The binder covers a largely hydrophobic, helical surface of a pentatricopeptide repeat-containing protein from lamiids. Valines, leucines, an isoleucine and phenylalanines line this surface, with polar residues around its edges.

Target sequence: MNSWNAHPKCKRLDDANKVFELMEVKDVVSWNALVTGYSQIGRFDETLGLFERMREEEIELNVVTWSVVILGYVQRDLGYEALNIFKEMMLSRAEPNVITLVFVLSGCASIGALRQGKETHCYLFLCL

Starting binder sequence: PPSRDDRAAERALARIALPILIRIIERVKDRIREARQGGDEDEVEFLRYLLDKLRRLARELRRMA

The predicted pose of the binder on its target:
Amino acid sequence: MNSWNAHPKCKRLDDANKVFELMEVKDVVSWNALVTGYSQIGRFDETLGLFERMREEEIELNVVTWSVVILGYVQRDLGYEALNIFKEMMLSRAEPNVITLVFVLSGCASIGALRQGKETHCYLFLCL
Amino acid sequence: PPSRDDRAAERALARIALPILIRIIERVKDRIREARQGGDEDEVEFLRYLLDKLRRLARELRRMA
């Protein structure tokens, strides 16, 4: 008996995930919608699990998906990993937005790098 | 191009991002005070520049949420 799992948005998302898993061909919009949906309700284990599958399938990530993956790593206290994801995002030439930058800054703060990492995070400051 | 669903996701994420950013802003303000006490004027100048940028981000997030 888990009241958190009974939340209406959780049930709808789990139903959407069931339909997604039955699809023979999974389109990029469906991948991104699920990753984003799980992140919005704080289910970061599911968020990151889907992300790993997307990487294995070479699915193109949109800016929102990059941002929620970064948040997922930050929320699991994996700030260094979050910063590595940001580097990957920039190498793919995806354009970070305001939300992305806040989540990256949160990663920097979690590892104590706001001051010490300014040279290592030059790219972040260029985006600011 | 962003869809209507993408814009809704961005609003939800902006609501998550805003309190995170506010905590970062407060941490930067504390660091400015510490740098001034230590006489590190180059650090004060950098942190004030950063603080200005963070406040602009906060205004944008409030509009999005």

The 65-residue binder lays two helices on the target. Helix 1 runs over target V64, V68, I99, V102 and F103, while helix 2 rests against V98. All structures and binding outcomes here are computed, and none comes from an experiment. Mutations are always in the binder, and each variant is compared with the baseline, the best design so far.

## Position 31

Relative to the starting design, R to L at position 31 strengthens the predicted association. The helix 1 arginine has no stable target contact, whereas leucine grazes target L114 and R115, and binder F46 gains a contact with target Q116. Removing a positive charge near R115 may help as much as the light packing does. This variant becomes the baseline.

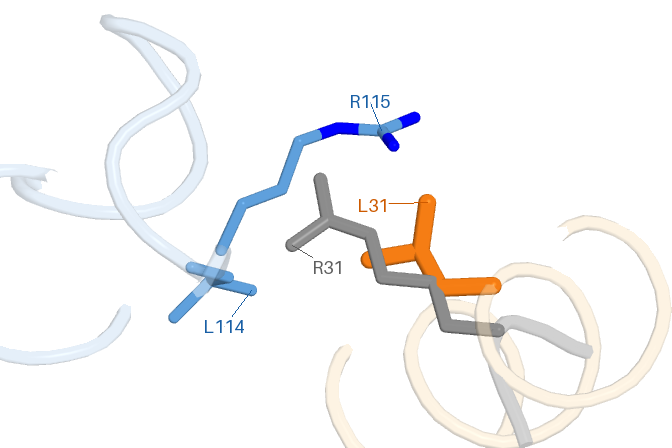
R to L at position 31 near target L114 and R115, with the old side chain gray, the new one orange and target residues blue. Throughout, dashed lines are the polar contacts of just the one model drawn; a bond that most other predictions lack is treated as absent in the text.

## Position 24

I'd call I to L at position 24 neutral for predicted binding. Both isomers sit against target L105 and S106, so this helix 1 site seems to accept either shape. Binder E10 gains a hydrogen bond to target N97, while binder L54 loses target L105. The baseline keeps isoleucine.

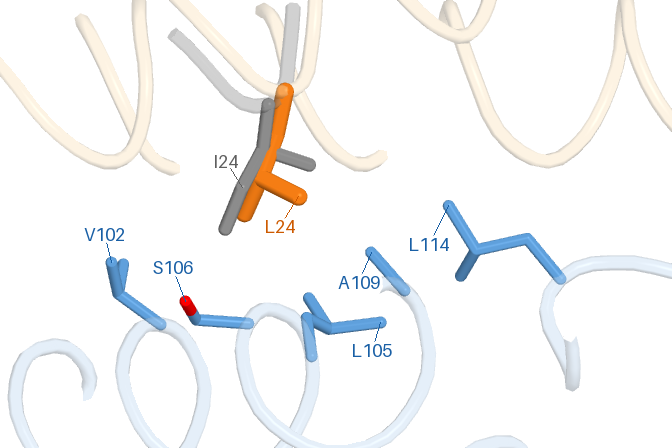
I to L at position 24, beside target L105 and S106.

## Position 43

Consider E to G at position 43. Predicted affinity is essentially unmoved. Glycine gives up the helix 2 glutamate's contact with target R115 and its hydrogen bond to the Q116 backbone, and binder F46 also leaves Q116. Binder D40 and L47 engage R115 instead, through a salt bridge and packing, which may compensate. The mutation is not kept.

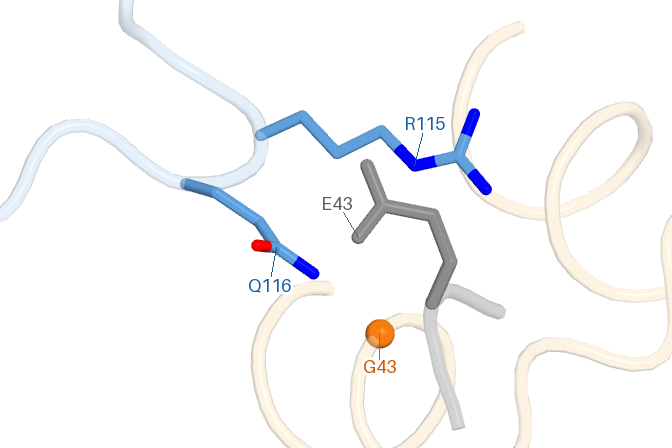
E to G at position 43, beside target R115 and Q116.

## Position 20

For I to S at position 20, the prediction is no real change in affinity. Isoleucine lies against target V102 and F103, while the small, polar serine only brushes V102 and S106. Losing hydrophobic contact in mid-helix 1 would ordinarily be costly, and the contacts do not explain the tolerance. Isoleucine stays.

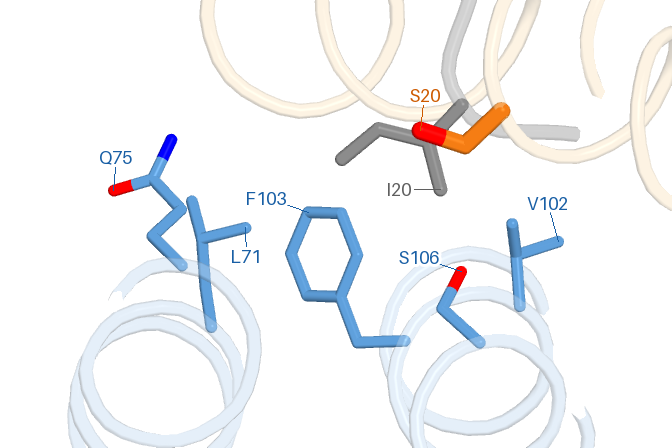
I to S at position 20, near target V102, F103 and S106.

## Positions 60 and 61

Next come E to Q at position 60 and L to V at position 61. Together they leave modelled binding about the same. Both helix 2 positions still touch target V98, and binder L57 adds target V102. Covering V98 apparently requires neither the charge nor the longer leucine. Neither mutation is carried forward.

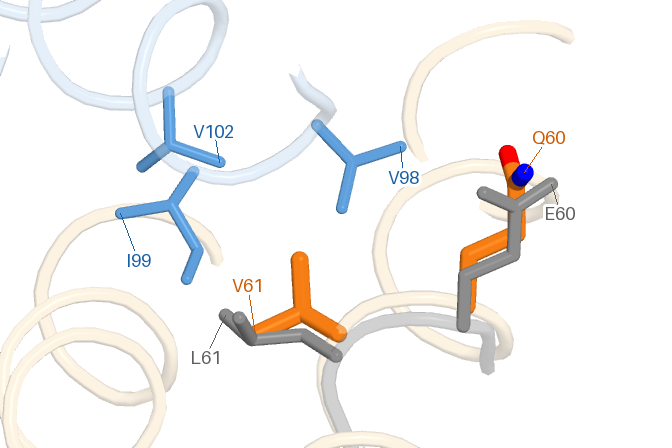
E to Q at position 60 and L to V at position 61, near target V98, I99 and V102.

## Position 42

Relative to the baseline, D to E at position 42 does not appreciably alter the predicted association. Either acid only skims target Q116 from helix 2, so the extra methylene seems to find nothing useful. Aspartate stays.

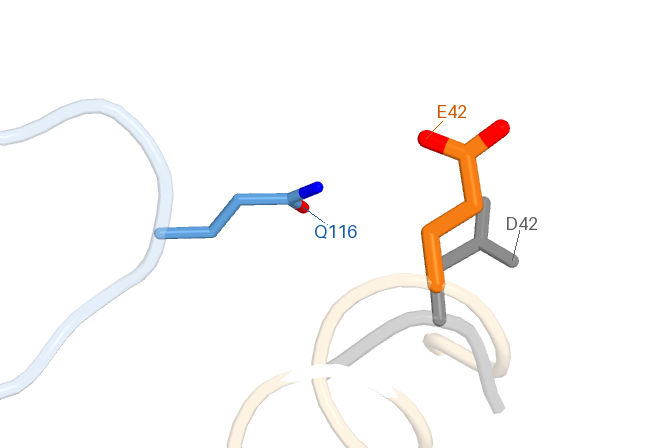
D to E at position 42, near target Q116.

## Positions 10 and 42

I'd call E to Q at position 10, combined with D to E at position 42, neutral for computed binding. Glutamine rests on target V64 as glutamate does, suggesting that this helix 1 contact depends on the side chain's length more than its charge. Position 42 again hardly reaches target Q116. The baseline is unchanged.

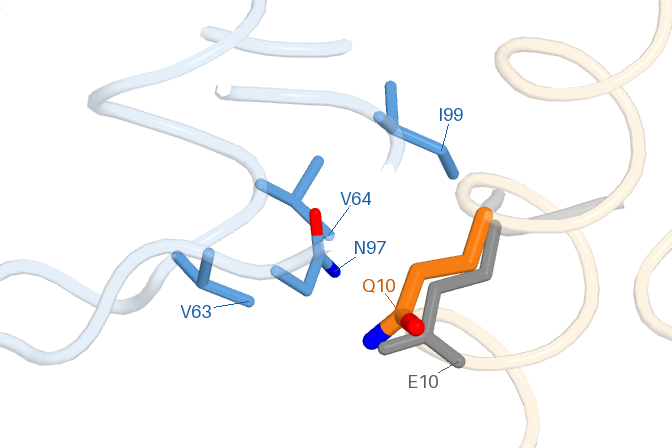
E to Q at position 10, near target V64, N97 and I99.

## Position 6

Consider D to E at position 6. Expected affinity is neither raised nor lowered. Aspartate, early in helix 1, grazes target N62 and V64. The longer glutamate forms a hydrogen bond to N62, and binder E10 adds packing against target I99. An exposed hydrogen bond competes with water, which may explain the lack of benefit. Aspartate is retained.

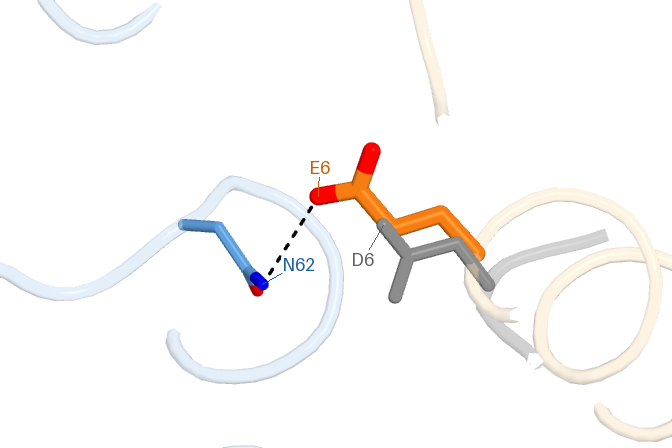
D to E at position 6, beside target N62.

## Position 61

For L to A at position 61, predicted affinity holds steady. Alanine keeps only a faint contact with target V98, while binder E10 picks up target I99. As with valine earlier, a smaller side chain is tolerated, perhaps because binder L57 and E60 also cover V98. The baseline keeps leucine.

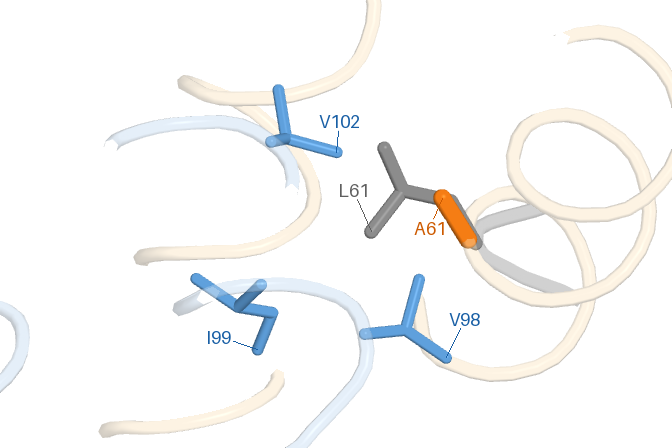
L to A at position 61, near target V98, I99 and V102.

## Positions 2 and 16

Take P to L at position 2 with I to T at position 16. The pair helps predicted binding. Proline in the N-terminal loop has no lasting contact, but leucine settles against target N62 and V64. In helix 1, threonine sits against target L71, where isoleucine only grazes L71 and F103. Binder A9 also gains target T36, and binder E10 hydrogen-bonds to target N97.

The gain plausibly comes from broader coverage at this end of the interface, though neither mutation is tested alone. Both join L31 in the new baseline.

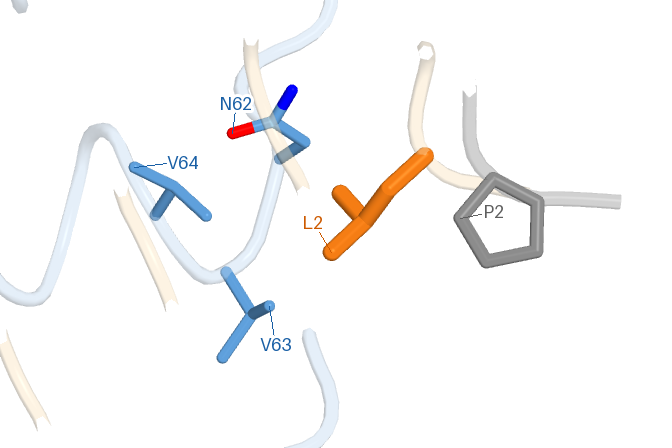
P to L at position 2, near target N62, V63 and V64.

## Positions 13 and 24

Relative to the baseline, L to W at position 13 with I to T at position 24 greatly weakens the predicted association. The variant has no reliable bound structure, so its contacts are unknown. In the baseline, L13 nestles among target V68, I99 and F103, and I24 covers target L105 and S106. Tryptophan may be too bulky for the first site, and threonine too small or polar for the second. Either could be responsible, and both are discarded.

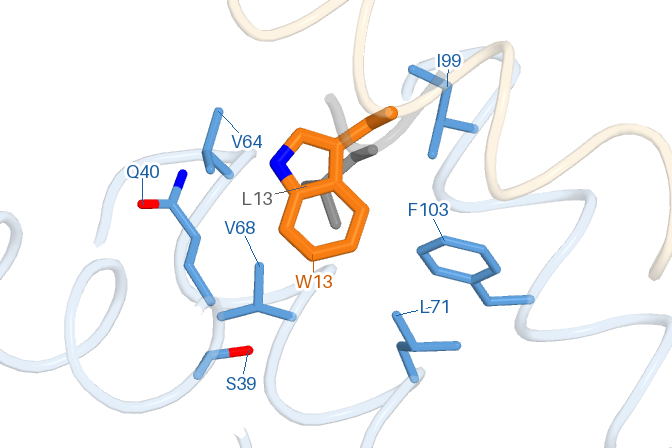
L to W at position 13, near target V68, I99 and F103.

## Positions 42 and 57

I'd call D to E at position 42 with L to M at position 57 a draw for predicted binding. In helix 2, leucine touches target V98 and L101, and the flexible methionine extends this to V102 and L105. Binder L61 adds target I99, while position 42 stays marginal to target Q116. The wider contact brings no evident gain, and the baseline stands.

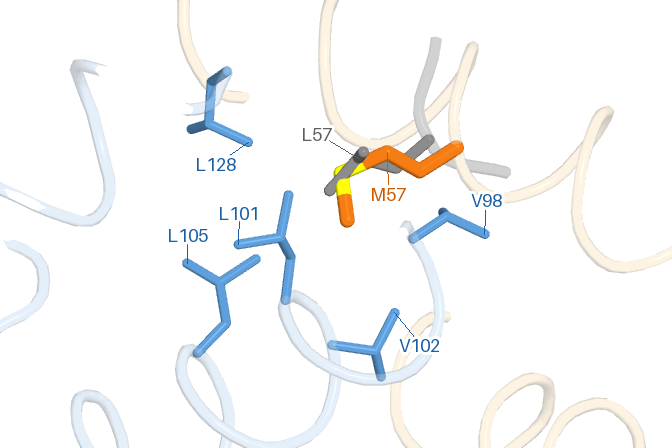
L to M at position 57, near target V98, L101, V102 and L105.

## Position 53

Consider K to N at position 53. Modelled affinity stays about level. Both side chains lean on target L128 from helix 2, so lysine's charge and reach appear dispensable. The mutation is not adopted.

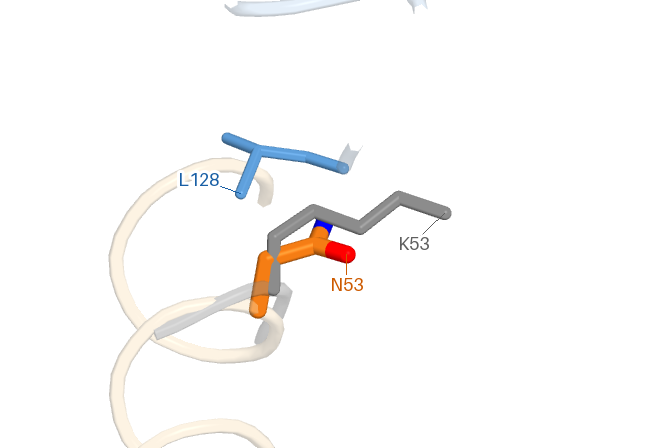
K to N at position 53, beside target L128.

## Positions 2 and 17

For L to T at position 2 with A to K at position 17, the prediction is a large loss of affinity. No dependable binding arrangement emerges. In the baseline, L2 meets target N62 and V64, and A17 in helix 1 lies against target V102 and F103. Earlier designs hold their place without a contact from position 2, so I suspect the lysine, which would force a long, charged group onto hydrophobic residues. That remains an inference, and both mutations are dropped.

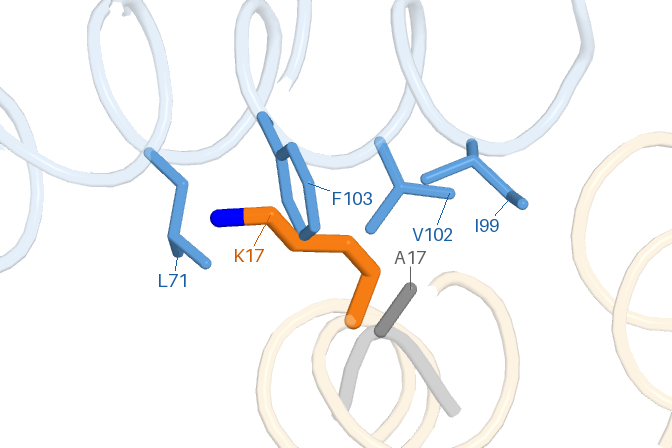
A to K at position 17, laid onto the earlier design's pose, near target I99, V102 and F103.

## Positions 6 and 17

Now take D to N at position 6 with A to G at position 17. The combination hurts predicted binding. In this baseline D6 hydrogen-bonds to target N62, whereas asparagine merely brushes N62 and V64. Glycine retains little of alanine's contact with target V102 and F103 and may also loosen the helix. Binder L2 and A9 lose their packing, while binder L50 and L61 gain target L114 and I99, respectively. The loss cannot be assigned to one mutation, and neither is kept.

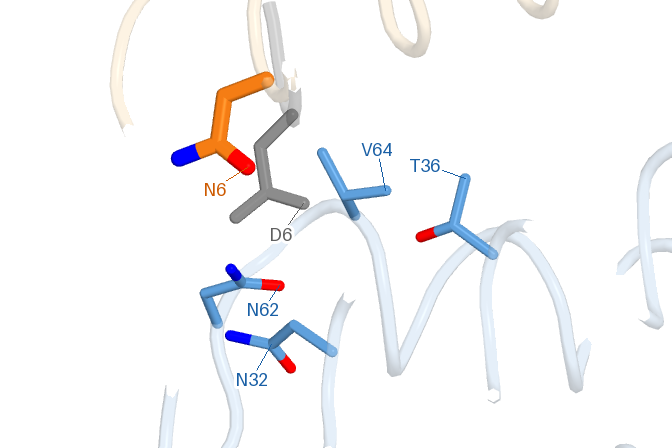
D to N at position 6, near target N62 and V64.

## Position 21

Relative to the baseline, L to V at position 21 leaves the predicted association much as it is. The shorter valine still reaches target V102 from helix 1. Helix 2 trades contacts: binder L57 and L61 gain target V102 and I99, while binder L54 and M64 lose target L105 and V98. These shifts may cancel, and leucine stays.

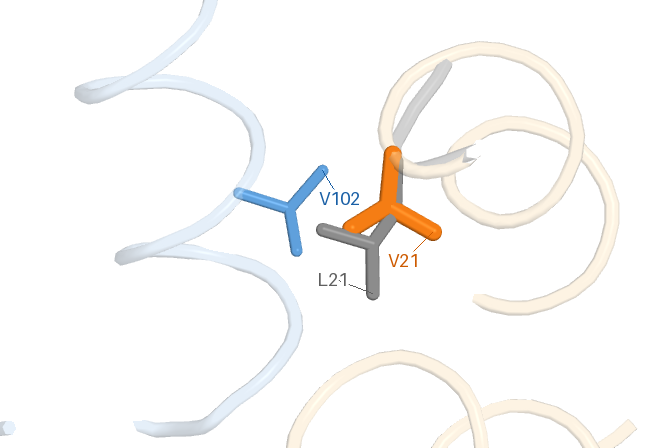
L to V at position 21, beside target V102.

## What the predictions favor

The best design carries P to L at position 2, I to T at position 16 and R to L at position 31. Its interface is modelled with confidence, and it is predicted to bind far better than the starting design.

Final binder sequence: PLSRDDRAAERALARTALPILIRIIERVKDLIREARQGGDEDEVEFLRYLLDKLRRLARELRRMA

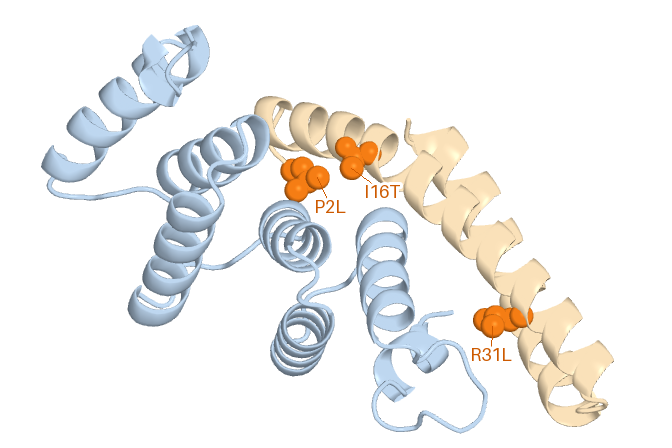
The final complex, with the target pale blue, the binder pale orange and side chains that differ from the start as orange spheres.

The predictions favor a closely fitted hydrophobic center. Binder L13 sits among target V68, I99 and F103, A17 lies on V102 and F103, and position 24 covers L105 and S106 with isoleucine or leucine. Binder positions 20 and 21 over target V102 are more forgiving, as are 57, 60 and 61 over V98.

The predicted gains come toward the two ends of the interface. At one, they favor binder L2 against target N62 and V64 together with T16 against L71. At the other, they favor leucine over arginine at position 31, near target R115. Binder E34 and E43 form salt bridges with R115 in the final model, although E43 appears replaceable.

Avoid tryptophan at 13, threonine at 24, and lysine or glycine at 17, remembering that each fares poorly only as part of a pair. The same caution applies to threonine at 2 and asparagine at 6. Swapping one polar side chain for another at 10, 42, 53 or 60 brings no predicted benefit.